# Designing a minibinder for a Flavobacteriaceae G2P domain protein

The target is the replication-associated protein G2P N-terminal domain-containing protein from Flavobacteriaceae.

Target sequence: MIDNIKFFVLDKERFERDLKNNPLIDLKTSVSVSTGDYTEEYPKVAKHHNLEIRITKTTAYVKGSIHKYYNSIIGLGNHNYNDFSYRQWEIAINTLCEDLNIFKEHTRITNLEYGFNLECDFDPKELVEKLALMYNYKDHNRKHRFNGKGYYKEFEMTDYSLKIYDKSKQYNLADKKLTRIELKIIKARCLSSLGIVTLQEMTNHTFRGLFKRFLYCFNRILIIDSLKPPKDVRIDLMVLFTTCTNPNLWESLSYEDKLSQKRDFKKLIKKYSYDKVHTQLRDKILSKYHKLIK

Starting binder: MEEEEKKERKSEAKQQLKKIIQLLDTFVQLFEYFDEYSEDGDGGDDSPKDLEILAKALGIVLDFLEKAVKEFEEALKKR

The predicted pose of the binder on its target:
């Protein structure tokens, strides 16, 4: 469920001192090649498995995929295309905190990715490029470097984003149709509204809160089965379909016009069964959650 | 940083251009319905009413397109 995490260790001075004496960790800084003198004392950087440890004059943080870290410490390799349960999270975070002498209650989480790897009957590339259109009737970020590759969409909000991408292509899994759907929380205030400030609050209870938030967001992703309007329908329904699939035609509508258009478009989607992909994904998400939360 | 502001302005203009492209794609699709509708010959039991619906939709898309072009021109001038 969890992938990327970023958290600060609040007692920076203690943490830096402990890492200097830790045989698992090699802190590095800039050195002049010609003189052997330090060019700058900070930042100090270490890599522990796939995780980045960065220490500045005033701060210290750990960042990376806790899922890949878990797979690395148990010998499954440097990947995250398998499942990562709540219990596996507990093992990973407890091992990390023990090995680095981190007190969970003396941390601050700022970034968290929560999501699911889903194997479905449809092509992940087609889902990402063609069928996942909008989040809450707003377009995805078109500035992204993945534009034109068709493997990634991100629907950005102020405090979080939703990511959908083709995981099979990322790892060359020719025999699997693997899609990842992920809630990316980028503001500590969004985490605190879920009862999450430190690593100590990352419990079975708060994982259920993360799931409720994930499912709330997933239900607001517009995913349709086809970009082609229903055949042999009234022209007003063809026009409705064509206009509602363009995010720019939503932005200028009044509040009342948006409500009317949402209602009419939802009726059209339901009547012609344009929601089968969304329903299959939702059912897979529910099944996967119940498996991974135990 | 001055480079960060320049990148943000280029990104804004690129977003406006992408908005124009999306509106043009919708315009072309609506126009293709008109073309396909007139080729069937026998499907137009409410032909004048259907043409009015299409004309209203095309007019709305053109209004948004005009607005988007003006916003693009303004983004270019602010560089």
């Amino acid at each position: 469920m969890i992938d990327n995490i970023k958290f600060f260790v609040l007692d920076k001075e203690r943490f830096e001192r402990d890492l200097k004496n830790n045989p698992l960790i090699d802190l590095k800084t800039s050195v002049s090649v010609s003189t052997g003198d330090y060019t700058e004392e900070y930042p100090k950087v270490a890599k522990h498995h796939n995780l980045e440890i960065r220490i500045t004059k005033t701060t210290a943080y750990v960042k990376g995929s806790i899922h890949k870290y878990y797979n690395s410490i148990i010998g499954l390799g440097n990947h995250n295309y398998n499942d990562f349960s709540y219990r596996q999270w507990e093992i990973a975070i407890n091992t990390l905190c023990e090995d680095l002498n981190i007190f969970k209650e003396h941390t601050r989480i700022t970034n968290l990715e929560y999501g699911f790897n889903l194997e479905c009957d449809f092509d992940p590339k087609e889902l990402v490029e063609k069928l996942a259109l909008m989040y809450n009737y707003k377009d995805h970020n078109r500035k992204h470097r993945f534009n034109g590759k068709g493997y990634y969409k991100e629907f950005e909000m102020t405090d979080y984003s939703l990511k959908i991408y083709d995981k099979s292509k990322q790892y060359n899994l020719a025999d699997k149709k693997l899609t990842r759907i992920e809630l990316k929380i980028i503001k500590a205030r969004c985490l605190s509204s879920l009862g999450i400030v430190t690593l100590q609050e990352m419990t079975n209870h708060t994982f259920r809160g993360l799931f409720k938030r994930f499912l709330y967001c997933f239900n607001r992703i517009l995913i349709i089965d086809s970009l082609k309007p229903p055949k042999d329908v009234r022209i007003d329904l063809m026009v409705l379909f064509t206009t509602c699939t363009n995010p720019n035609l939503w932005e200028s509508l009044s509040y009342e016009d948006k409500l009317s258009q949402k209602r009419d478009f939802k009726k059209l989607i339901k009547k012609y069964s344009y929601d089968k992909v969304h329903t299959q994904l939702r059912d897979k998400i529910l099944s996967k959650y119940h498996k991974l939360i135990k | 940083m001055e480079e960060e502001e320049k990148k943000e302005r280029k990104s804004e203009a690129k977003q406006q251009l992408k908005k124009i492209i999306q509106l043009l794609d919708t315009f072309v699709q609506l126009f293709e319905y008109f073309d396909e509708y007139s080729e069937d010959g026998d499907g137009g039991d409410d032909s004048p009413k259907d043409l009015e619906i299409l004309a209203k939709a095309l007019g709305i898309v053109l209004d948004f397109l005009e607005k988007a072009v003006k916003e693009f021109e303004e983004a270019l001038k602010k560089r």

Every structure here, and the effect of every mutation, is inferred from computational prediction rather than measured.

1. What happens with arginine in place of Lys67 in the binder's third helix? The mutant ranks about level with the starting design, which remains the parent sequence. Lys67 has no steady contact with the target, and arginine only grazes the target's Ser252. Exchanging one positive side chain for another at the edge of the interface seems to matter little.

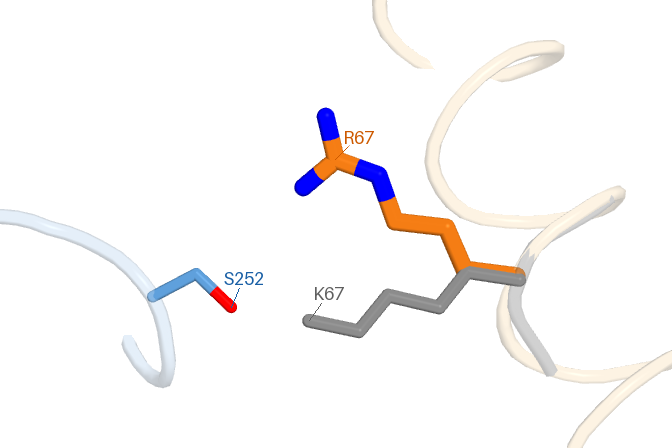
Arginine in place of binder Lys67 near target Ser252, with the old side chain gray, the new one orange and the target blue. Only one of the repeated predictions is pictured each time, with dashes for its possible hydrogen bonds; the text follows the consensus of the predictions, so the two can differ.

2. How does the binder fare with lysine in place of Gln15, glutamine in place of Lys19 and tyrosine in place of Ile53? It ranks lower, and the parent sequence stays. The original residues rest against the target's Lys143, Asn248 and Asp236, respectively, but the mutant cannot be placed reliably. A new lysine beside target Lys143 could be repelled, though any of the three mutations might be responsible.

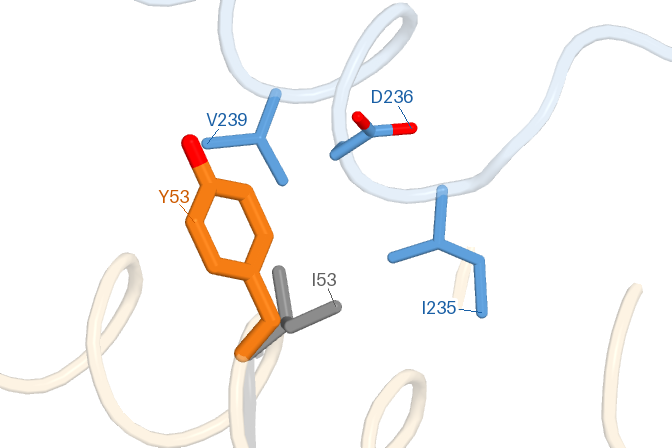
Tyrosine in place of binder Ile53, with target Ile235, Asp236 and Val239.

3. What about glutamate in place of Ser11, tyrosine in place of Lys18 and valine in place of Asp50? The ranking hardly moves, and none is kept. Glutamate lies against target Lys143, which serine only brushed. Tyrosine retains the contact with target Arg142 and also reaches Phe146, while valine meets target Ile235 as aspartate did. Touching more of the target does not necessarily improve a design.

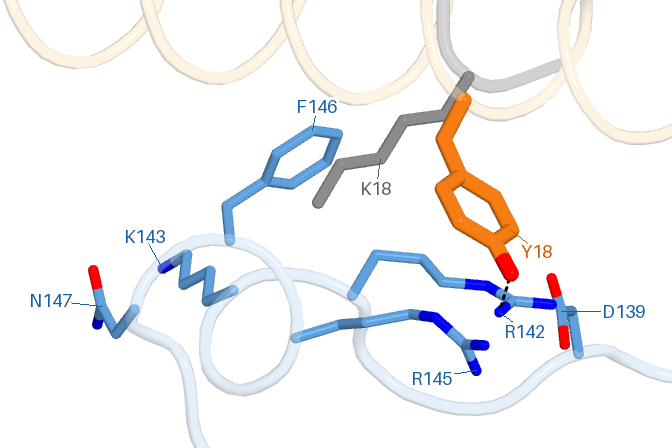
Tyrosine in place of binder Lys18, with target residues including Arg142 and Phe146.

4. Where do glutamine in place of Lys18, asparagine in place of Gln22 and alanine in place of Val61 lead? Together they are predicted to diminish binding, so they are dropped. In the parent sequence, Lys18 touches target Arg142, Gln22 hydrogen-bonds to target Asn246 and Asn248, and Val61 meets target Leu249. The shorter side chains at 22 and 61 may fall short of their partners, but the mutant gives no dependable structure to check.

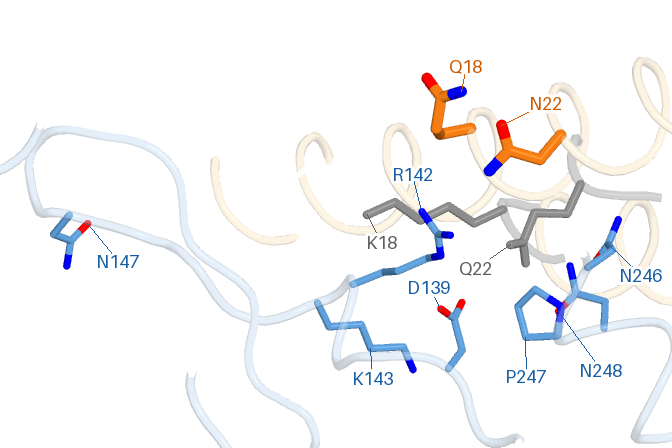
Asparagine in place of binder Gln22 and glutamine in place of Lys18, with target residues including Arg142, Asn246 and Asn248.

5. What does glutamate in place of Lys18 do alone? It is predicted to boost binding greatly, and this mutant becomes the parent sequence. Lysine lay against target Arg142, whereas glutamate has no steady partner. The binder shifts and gains contacts at its N-terminus: Met1 meets target Asn4, Glu2 forms a salt bridge with target Lys68, and Glu3 rests on target Phe146. Reversing the charge near a positive target patch may favor this arrangement, though no direct contact of Glu18 explains the gain.

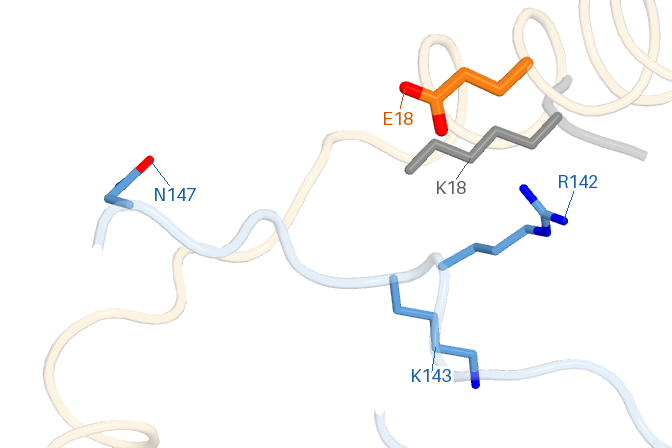
Glutamate in place of binder Lys18, with target Arg142, Lys143 and Asn147.

6. What follows from asparagine in place of Glu2, glutamine in place of Glu8 and leucine in place of Lys10? The mutant ranks far lower and is set aside. In the parent sequence, Glu2 and Glu8 form salt bridges with target Lys68 and Arg145, while the backbones of Glu8 and Lys10 pair with those of target Arg145 and Lys143. None of the replacements holds a steady contact, the binder shifts, and its Met1 and Glu3 lose contacts too. These N-terminal interactions appear to depend on one another.

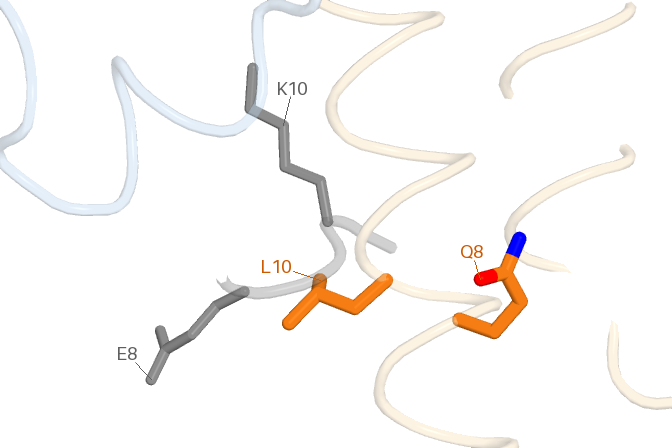
Leucine in place of binder Lys10 and glutamine in place of Glu8, with the old binder overlaid on the new pose.

7. How does histidine in place of Thr26, in the binder's second helix, compare? It ranks far lower, so threonine stays. Histidine preserves the hydrogen bond to target Asn246 and adds contacts with target Thr242 and Leu249. Its neighbors pay, however: binder Gln22 and Tyr33 lose hydrogen bonds to target Asn246 and Thr242, and binder Leu23 parts from target Leu249. The larger ring plausibly disturbs the seating of the helix.

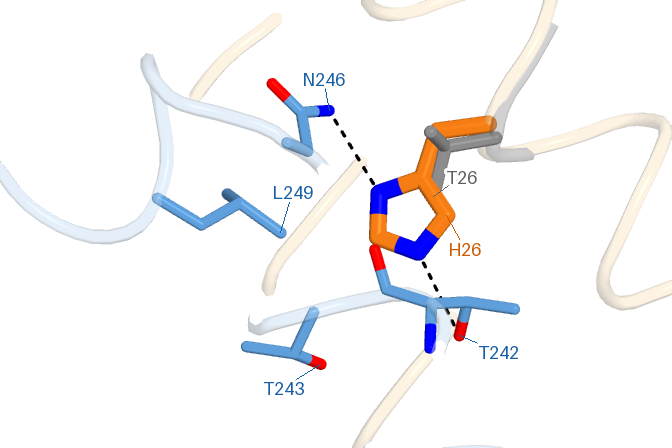
Histidine in place of binder Thr26, with target Thr242, Thr243, Asn246 and Leu249.

8. And tyrosine in place of Lys19, on the same helix? This mutation is predicted to diminish binding sharply and is not kept. Lysine lies along target Asn248 and forms a salt bridge with target Glu251, while the mutant has no convincing bound arrangement. A neutral aromatic ring cannot supply that charge pair and may fit less well than a flexible chain.

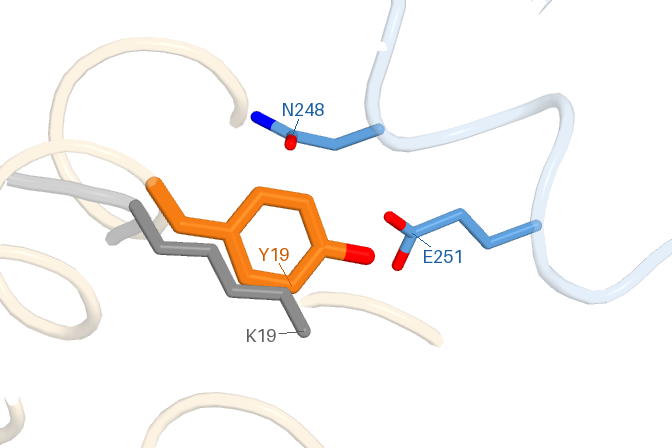
Tyrosine in place of binder Lys19, with target Asn248 and Glu251.

9. What comes of aspartate in place of Glu8, histidine in place of Thr26 and histidine in place of Leu30? The mutant ranks far lower, leaving the parent sequence unchanged. Its placement is too uncertain to read. Aspartate shortens the side chain that reached target Arg145, and position 30 puts a polar ring where leucine met target Val239 and Thr242. Histidine at 26 is already costly alone, so the other two cannot be judged.

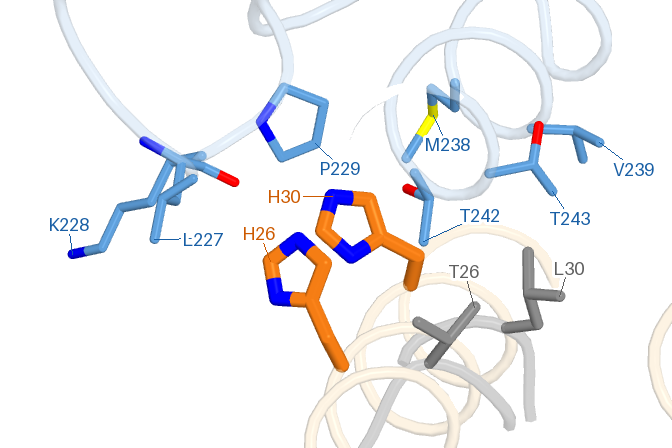
Histidines in place of binder Leu30 and Thr26, overlaid on the earlier pose, with target residues including Val239, Thr242 and Thr243.

10. What is the effect of glutamate in place of Gln22, phenylalanine in place of Ile60 and arginine in place of Lys67? The mutant ranks higher, and all three enter the parent sequence. Glu22 keeps the hydrogen bonds to target Asn246 and Asn248 and turns a hydrogen bond with target Arg142 into a salt bridge. Phe60 reaches the target's hydrophobic Leu249 and Leu253, where isoleucine had no steady contact. Arg67 has no lasting partner and made little difference alone, so the other two probably supply the gain, in unknown shares.

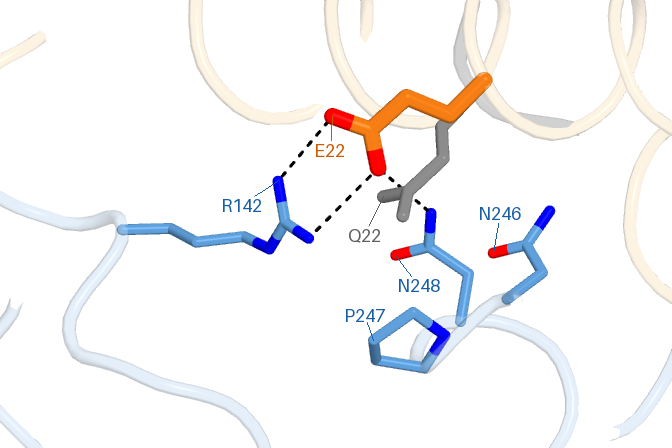
Glutamate in place of binder Gln22, with target Arg142, Asn246, Pro247 and Asn248.

11. How do lysine in place of Glu3, histidine in place of Glu8 and glutamine in place of Lys19 play out? They are predicted to diminish binding severely and are discarded. The original residues form salt bridges with the target's Lys163, Arg145 and Glu251, respectively, and Glu3 also hydrogen-bonds to target Tyr165. No trustworthy complex emerges for the mutant. Lost charge pairing is a likely cause, although no single mutation is isolated.

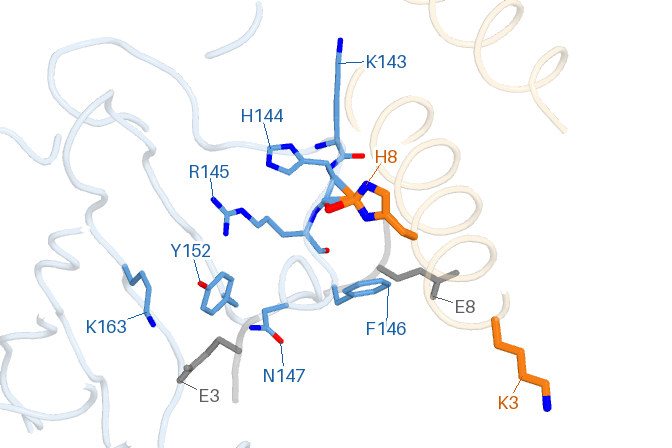
Histidine in place of binder Glu8 and lysine in place of Glu3, with target residues including Arg145, Phe146 and Lys163.

12. What if the binder carries lysine in place of Leu23? It ranks far lower, and leucine is retained. Leu23 nestles against target Asn248 and Leu249, the latter also covered by binder Phe60, Val61 and Phe64. The mutant cannot be positioned with confidence, but burying a charge in this largely hydrophobic cluster is probably expensive.

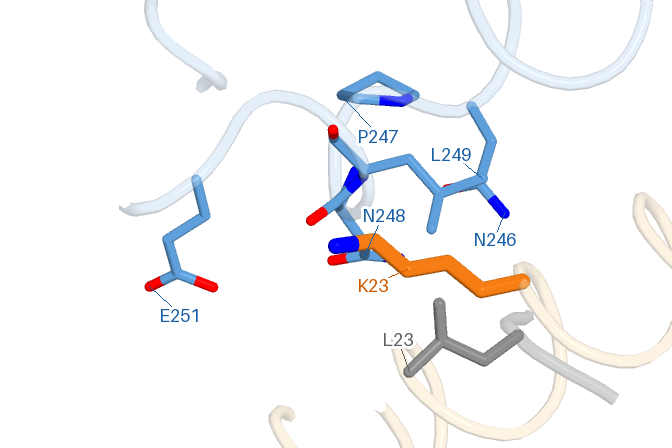
Lysine in place of binder Leu23, overlaid on the earlier pose, with target residues including Asn248, Leu249 and Glu251.

13. Where does a mutant land with leucine in place of Met1, phenylalanine in place of Gln15 and histidine in place of Tyr33? It ranks lower, so the parent sequence stands. Methionine rests on target Asn4 and Lys63, whereas leucine only skims target Asn4 and Glu113. Phe15 still meets target Arg142 and Lys143, and His33 keeps the hydrogen bond to target Thr242. A looser N-terminus may contribute, but contacts come and go elsewhere, leaving no clear explanation.

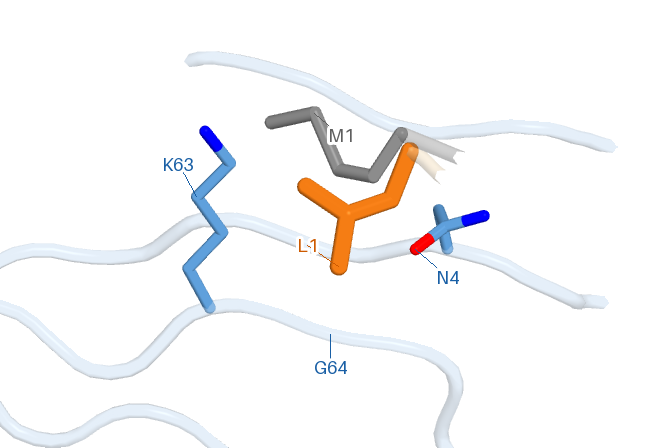
Leucine in place of binder Met1, with target Asn4, Lys63 and Gly64.

14. What should we expect from methionine in place of Lys7, tyrosine in place of Lys10 and tyrosine in place of Phe64? The combination is predicted to diminish binding and is not adopted. Lys7 forms salt bridges with target Glu154 and Glu156, and Lys10 runs along target Arg142 to Arg145. Neither replacement stays in steady contact, and the binder shifts. Tyr64 still touches target Asn248 and Leu249 and adds a hydrogen bond to the backbone of target Glu251, apparently too little to offset the N-terminal losses.

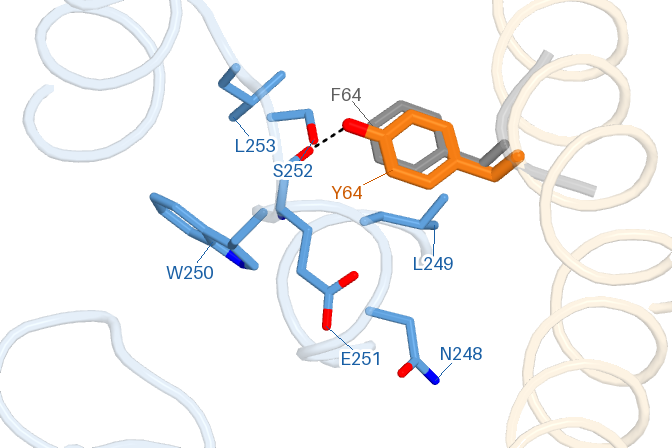
Tyrosine in place of binder Phe64, with target residues including Asn248, Leu249 and Glu251.

15. What results from alanine in place of Lys19, proline in place of Gln29 and leucine in place of Ala57? The mutant ranks far lower and is not carried forward. It yields no reliable placement, and each mutation is suspect. Alanine cannot form the salt bridge to target Glu251, proline may distort the helix where glutamine hydrogen-bonded to target Thr242, and leucine may crowd target Val239.

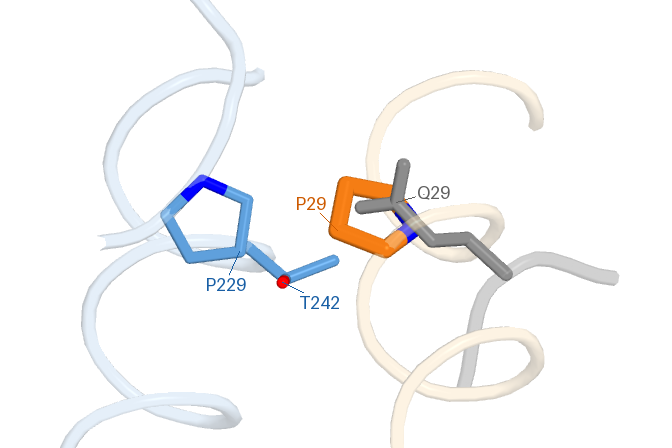
Proline in place of binder Gln29, overlaid on the earlier pose, with target Pro229 and Thr242.

The best design overall is mutant 10, which carries Glu18, Glu22, Phe60 and Arg67. It ranks far higher than the starting binder, and its interface is predicted with confidence.

Final binder: MEEEEKKERKSEAKQQLEKIIELLDTFVQLFEYFDEYSEDGDGGDDSPKDLEILAKALGFVLDFLERAVKEFEEALKKR

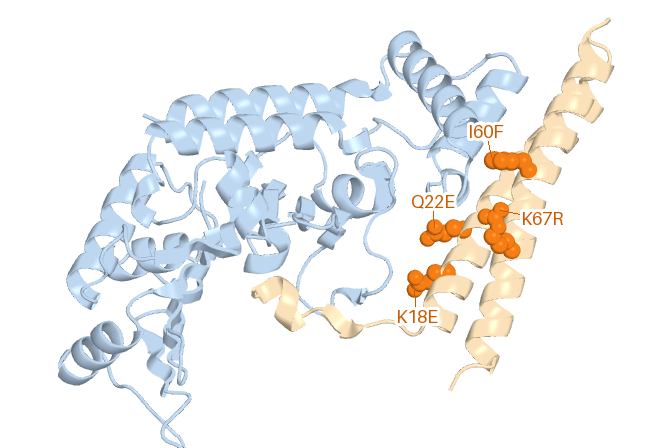
The whole final complex, with the target pale blue, the binder pale orange and the side chains that differ from the start as orange spheres.

So what does this target want from a binder? The predictions favor an N-terminal segment that pairs its backbone with the target's Lys143 to Asn147 stretch and matches nearby charges. Binder Glu2, Glu3, Glu4 and Glu8 meet target Lys68, Lys163, Lys184 and Arg145, while binder Lys7 meets target Glu154 and Glu156, and Lys10 lies along the paired stretch. Glutamate at binder position 18 is strongly favored, apparently through an indirect effect.

On the binder's helices, the predictions favor Lys19 opposite target Glu251, a compact Thr26 beside target Asn246, and a hydrophobic Leu23 against target Leu249. Glu22, facing target Arg142, and Phe60, joining Val61 and Phe64 around target Leu249, are supported in combination. Binder Leu30, Tyr33, Ile53, Leu54 and Ala57 add largely nonpolar cover for the target helix from Ile235 to Thr242.

The predictions argue against a positive charge at binder position 23, a bulky histidine at 26, giving up Lys19, and combinations that strip the N-terminal salt bridges. An added contact is worth little if it unseats those around it.